Reshaping a minibinder against ribosomal RNA small subunit methyltransferase G

The starting design is a 79-residue minibinder that lays two helices across a mostly helical face of its target, bacterial ribosomal RNA small subunit methyltransferase G. Every structure here is predicted, and every binding outcome is computed from those structures rather than measured.

Target sequence: MKRPLFIDLLQGRAPEGAIDKLVVYCELLERWAARHNLVKVSSRQELVTRHILESLTPIERLDETGKLVDIGSGAGLPGIPLLCAMDQWSGLLVEPRQKRWAFLSLVVRELGLRARVLRDRYETVDEIGFDLVTARAVGGHEDLLSWAAEHLAPEGVVALWATTEEAQRLSGFLGWSMVSSPLIGLERGRLIFFKVCST

Starting design: GRRRRKTREEREREREKDERTREKYVERMVRLYKQYKEALKKNPGDAEKQEELAERFEDALERILKRMDRFEKQVEKRQ

In silico complex, binder last:
């Protein structure tokens, strides 16, 4: 199998200022994922396209500064790529499983990210005022949205990486307005933005 | 025997000590990764050696993760 360099896969496709950090993250993810089944990695091209670049989809819709919380961060997706790309943001990565928490802690420290990693369930988070709540590959979206309504800053949003079916199911969820768009490289993947309805 | 409930200050001190221990484990992982990267730089173009170094890194990392798991189980028993 040909092994292209991560930097070659990222140049011209990810923000220039994020590339060095994303290369290190990809290298760690490739090694750790294979050993511990954190994410499915069948090629470096797929890792970059399906995990890194997909995570960066919302950055053009976000302010230059802010505070995010990444729910069920897992291997750090989408939280780590976002923090690499948005260097004026801080973050809280929430992951209850020890091996994933340890991986996230290594990555945050090695890359010098403005982030904390919490080994707990998101329901225990006391902090409020998040400009962005992210979640990928998590269930219980209605409960997550209810929690987020109490923890978002006034103009904060929830971003969900989800399927077309999940986007349809969540359409019209009471108390929220929703915008969804297709994800790059996935026929059935959607990025869904939710904002609390003002009255 | 009678059991005394811990004060807020005692719980806070225990949490601070536990957090320092977690930080030490994270520092060991970071140091291990840096040593691995340096070893790769010393063996450019040697794919077999680089894979051997990666396996050594992964094995050492797994040992650290097992120690962290035992530590966290002890913390949970105290709570």

In the middle of the interface, binder V26, M29, V30 and M68 cover the target helix running from W101 to R109, while binder L61 and L65 rest on target W32. Binder Y33 lies against target V24, L28 and E110. Around them, acidic binder side chains pair with target R31, R35, K99, R109 and R119.

Substitutions always refer to the binder. Each design is made from, and compared with, the parent sequence, meaning the best design so far.

Does the V26Y variant, written V26->Y, bind the target less well than the parent sequence?

Prediction: Yes, far less well. V26, on the first helix, fits against target S105 and R109. With tyrosine there, the binder cannot be placed reliably, so there are no new contacts to read. The ring is probably too large for a space that suits valine, and V26 stays.

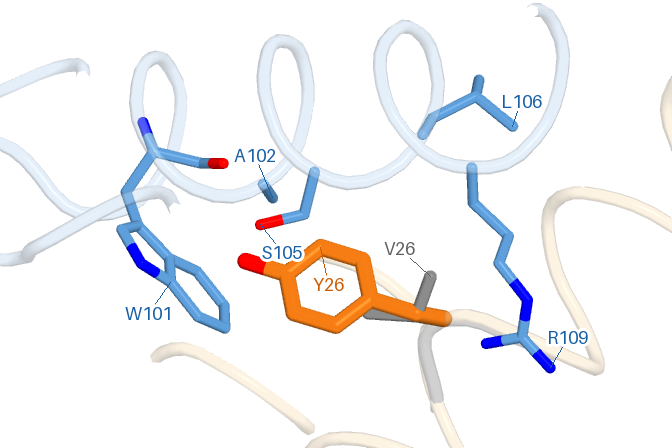
V26->Y is laid onto the parent's pose near target W101, A102, S105, L106 and R109, with the old side chain gray, the new one orange and target residues blue. In every panel, a dashed line is a polar contact in that particular model; the description keeps to bonds found in a majority of the models.

Would you expect E58->L to loosen the binder's hold?

Prediction: No, it tightens it. E58, on the second helix, forms salt bridges with target R31 and R35, whereas leucine packs against both. Arginine has a hydrocarbon stem beneath its charged tip, which may explain why a nonpolar neighbor suits it. Binder E55 also picks up a salt bridge to target R35, and binder F57 meets target L28. The parent sequence now carries L58.

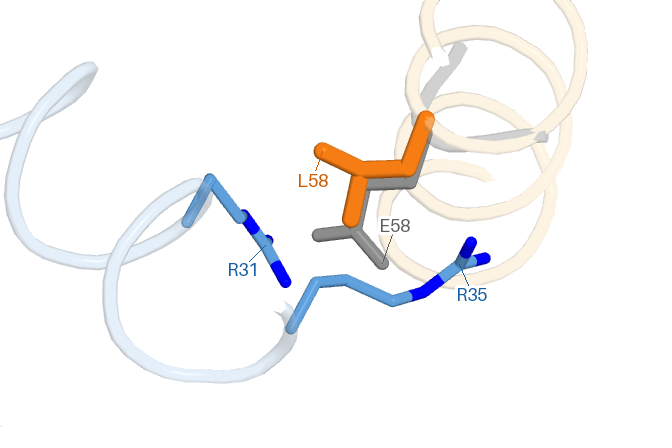
E58->L is shown with target R31 and R35.

Is Y33->W + E62->D something you would regret ordering?

Prediction: No, it improves binding. Tryptophan keeps the tyrosine's contacts with target L28 and E110 and trades target V24 for E27. Aspartate retains the hydrogen bond that E62 makes to target H36 in the parent and adds a salt bridge to target R35. Binder Y36 and F57 engage target R31 as binder E51 releases it, and binder K37 pairs with target E27. The broader ring, the shorter acid or both could be responsible, and both are carried forward.

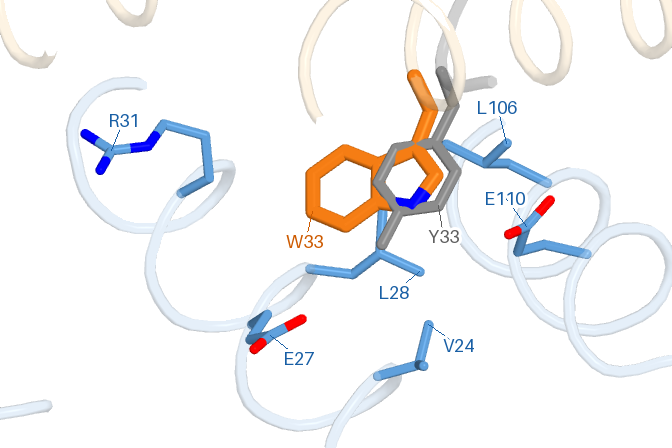
Y33->W is shown with target V24, E27, L28, R31, L106 and E110.

After E27->Y + L65->V + M68->F, does the binder attach better than before?

Prediction: No, it attaches far less well. Binder E27 gives up a salt bridge with target R109, and the tyrosine finds no lasting partner. V65 still touches target W32, and F68 still covers target W101 and A102, though a shorter side chain and a rigid ring may fit those surfaces less closely. The lost charge pair is plausibly part of the cost, but the three effects cannot be separated. None of these substitutions is kept.

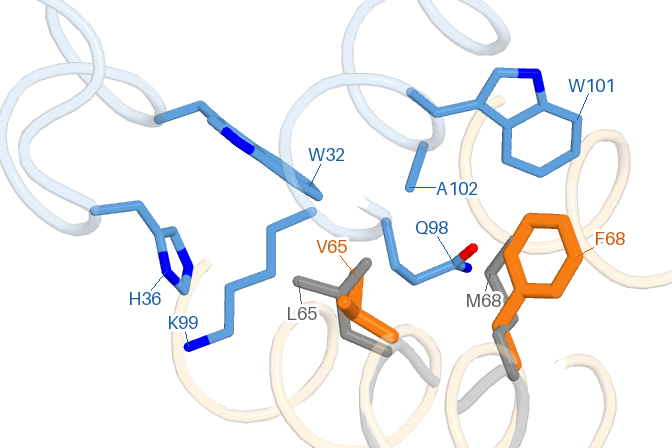
M68->F and L65->V are shown with target W32, H36, Q98, K99, W101 and A102.

What happens to binding with L61->Y + D62->N?

Prediction: It gets much weaker. Tyrosine lies on target W32 as leucine does, but brings bulk and a hydroxyl into a nonpolar spot. Neutral asparagine keeps the hydrogen bond to target H36 and forfeits the salt bridge to target R35. Binder L65 also leaves target W32, and binder E76 leaves target R119, suggesting that the second helix sits less well. The parent sequence is unchanged.

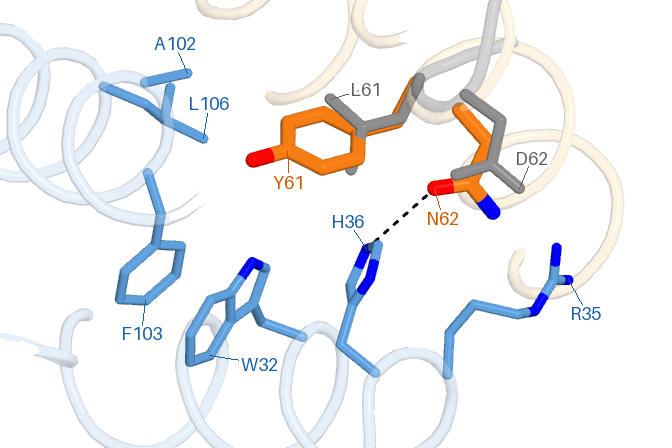
L61->Y + D62->N is shown with target W32, R35, H36, A102, F103 and L106.

Is binding better after R22->M, or not?

Prediction: It is worse. Both side chains lie against target W101, but only arginine offers a positive charge to the aromatic ring, an attraction that methionine may be missing. Contacts elsewhere shift in both directions, including loss of the pair between binder E76 and target R119, so the cause is uncertain. R22 stays.

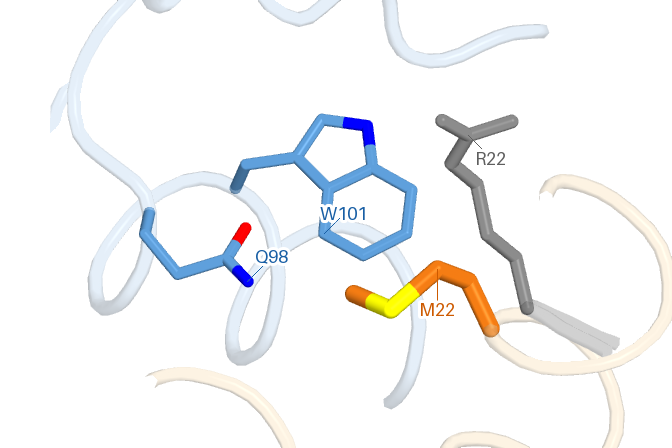
R22->M is shown with target Q98 and W101.

Does the L61->M variant bind less well than the parent sequence?

Prediction: No, about as well. Methionine takes over leucine's contact with target W32, as might be expected of a flexible, nonpolar side chain of similar size. With no clear gain, the parent sequence keeps L61.

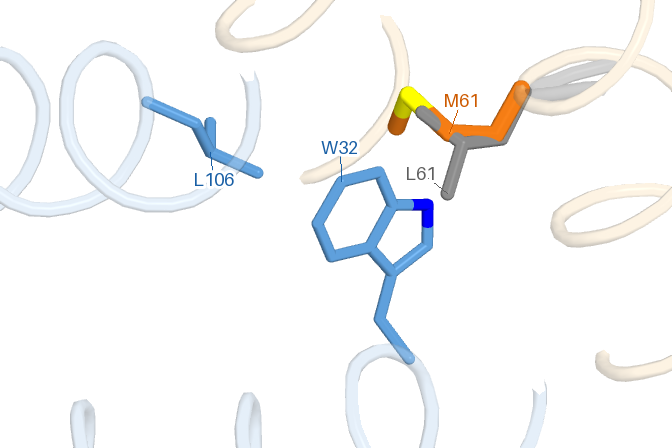
L61->M is shown with target W32 and L106.

Would you expect E27->D + K34->R + F57->Y to loosen the hold on the target?

Prediction: No, it tightens it. D27 preserves the salt bridge to target R109. R34 keeps lysine's salt bridge to target E110 and also packs against that residue. Y57 stays on target R31 and adds a hydrogen bond to target W32, which a phenylalanine side chain cannot supply. Binder V26 and M29 reach target W101 and W32, respectively, while binder V30 loses target R109. Adding contacts while preserving each side chain's existing role probably helps, though no single substitution can take the credit. All three enter the parent sequence.

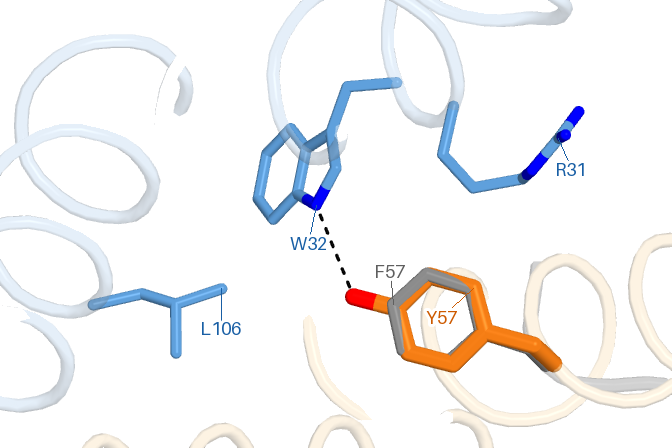
F57->Y is shown with target R31, W32 and L106.

Would you regret ordering E23->Q + L65->R + E72->Q?

Prediction: Probably, since binding gets worse. Q23 replaces a salt bridge to target R109 with a hydrogen bond. Q72 drops the salt bridge to target R119 and rests on target Q98. R65 reaches beyond target W32 to H36, where it forms a hydrogen bond, but also puts its positive charge close to target K99. Removing two acids and adding a base seems a poor match for this positively charged face, and the design is set aside.

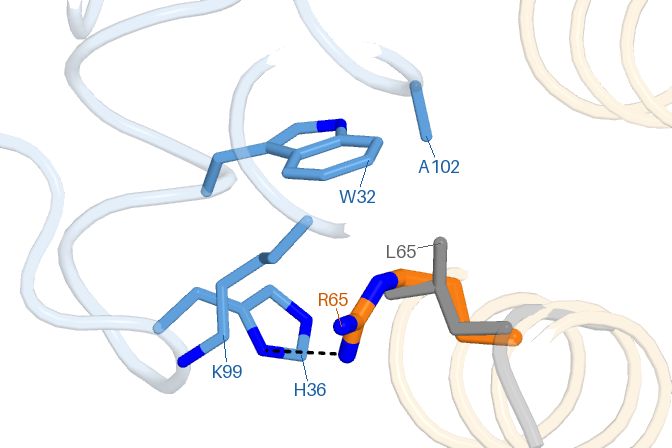
L65->R is shown with target W32, H36, K99 and A102.

Does the binder attach better after K37->R?

Prediction: No, about as before. In the current parent, K37 only grazes target E27, whereas arginine forms a salt bridge with it. A charge pair at the rim may gain little because water competes for both partners. K37 is retained.

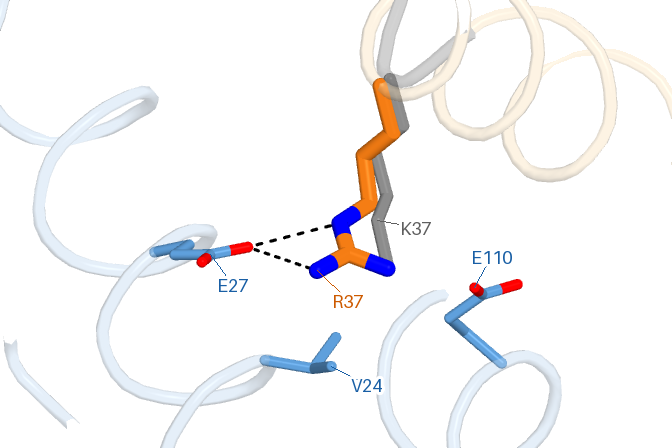
K37->R is shown with target V24, E27 and E110.

What happens to binding if we go with R22->K + A54->F + E55->K?

Prediction: It gets much weaker. K22 remains on target W101. F54 extends alanine's contact with target R31 to target A34, but binder L58 loses its own contact with that arginine. At position 55, an acid paired with target R35 becomes a base that hardly reaches it. Charge reversal and crowding are both plausible causes, and the parent sequence stands.

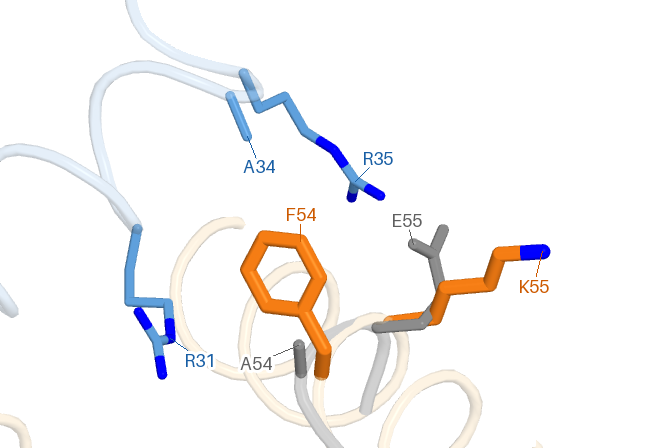
A54->F and E55->K are shown with target R31, A34 and R35.

Is binding better after E23->Q alone, or not?

Prediction: It is roughly unchanged. A hydrogen bond to target R109 appears to stand in for the salt bridge, perhaps because binder D27 still supplies a countercharge. This suggests that the earlier loss with E23->Q + L65->R + E72->Q owes more to its other substitutions. E23 stays.

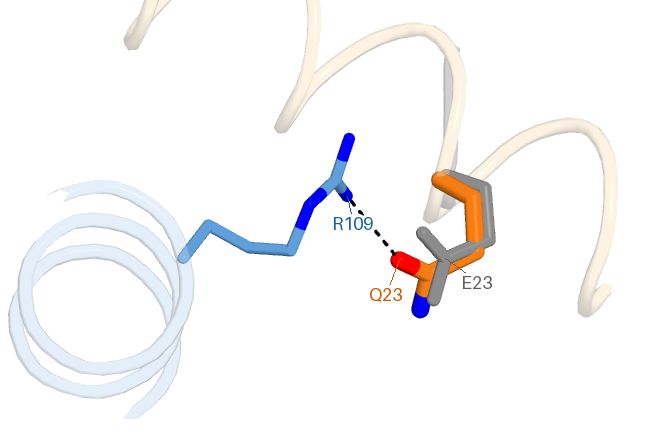
E23->Q is shown with target R109.

Does the Y36->W + A54->M variant bind less well than the parent sequence?

Prediction: Yes, less well. Both new side chains still touch target R31, but the hydrogen bond from binder Y36 disappears. Binder Y57 and L58 lose contact with that same arginine, and binder V26 comes off target W101. As in the design containing F54, added bulk seems to disturb the packing around target R31. Neither substitution is kept.

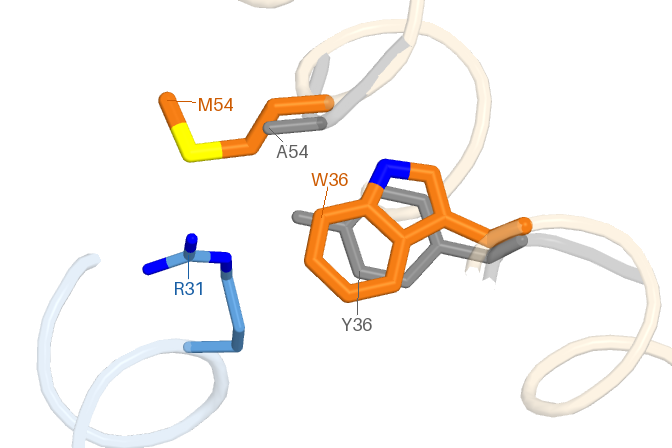
Y36->W + A54->M is shown with target R31.

Would you expect D27->E + R34->Y + L61->F to loosen the binder's hold?

Prediction: Yes, it loosens greatly. Binder position 27 pairs with target R109 either way, but Y34 loses the packing and salt bridge that arginine has with target E110. F61 touches target L106 as well as W32, while binder Y57 loses its contacts with target R31 and W32. The missing charge pair, crowding by the new ring at 61, or both may account for the drop. The parent sequence is retained.

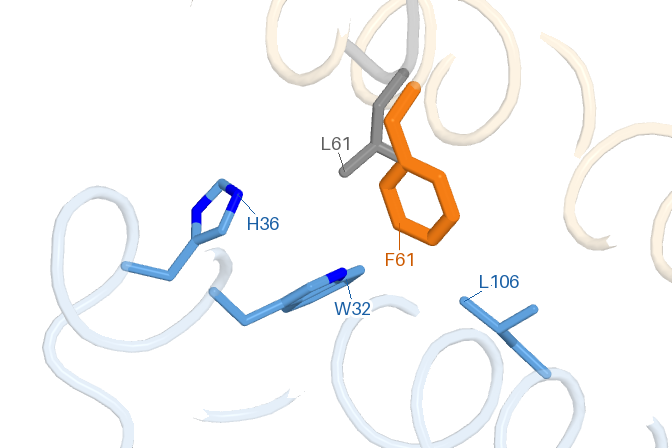
L61->F is shown with target W32, H36 and L106.

Is L65->Y an order you would regret?

Prediction: Probably, as binding gets worse. Leucine rests on target W32 alone. Tyrosine also reaches target H36, K99 and A102 and forms a hydrogen bond with the backbone of target K99. These added contacts do not explain the loss, though fitting a large, partly polar ring here may carry a cost. L65 stays.

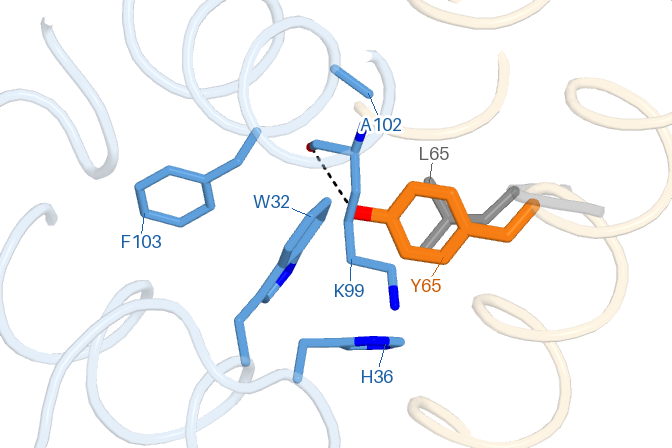
L65->Y is shown with target W32, H36, K99, A102 and F103.

The best design overall carries E27->D + Y33->W + K34->R + F57->Y + E58->L + E62->D. It is predicted to bind far better than the starting design, and its interface is modelled with confidence.

Final design: GRRRRKTREEREREREKDERTREKYVDRMVRLWRQYKEALKKNPGDAEKQEELAERYLDALDRILKRMDRFEKQVEKRQ

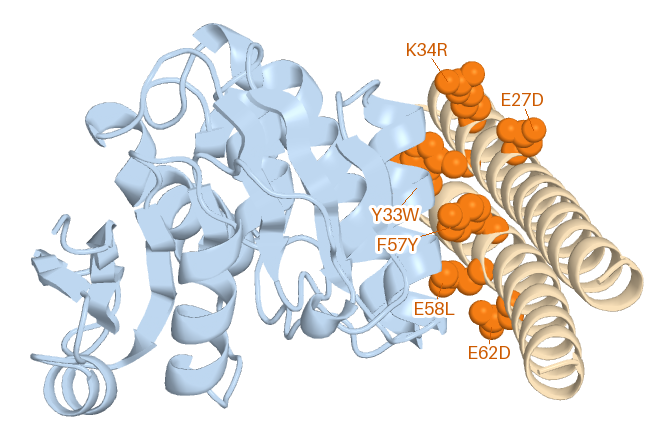
The whole final complex is shown with the target pale blue, the binder pale orange and the side chains that differ from the start as orange spheres.

The predictions favor a closely fitted nonpolar center, with binder V26, M29, V30, L61, L65 and M68 covering target W32, W101, A102 and L106. Valine suits position 26, leucine or methionine suits 61, and leucine suits 65. Beside target W101, they prefer arginine to methionine at binder position 22. Around target R31 they favor leucine over glutamate at binder position 58, the one gain traced to a single substitution, alongside a small A54 and hydrogen-bonding tyrosines at 36 and 57. Binder W33 spreads over target E27, L28, R31 and E110.

At the edges, the predictions favor complementary charge: binder acids at 55, 59 and 62 for target R35, at 23 and 27 for target R109, and at 72 and 76 for target R119, with binder R34 facing target E110. Position 23 also accepts glutamine. They argue against tyrosine at 26 or 65 and, on the less direct evidence of combined substitutions, against aromatic rings at 61, bulk at 54, positive charge at 55 or 65, and loss of the charges at 27, 34, 62 or 72.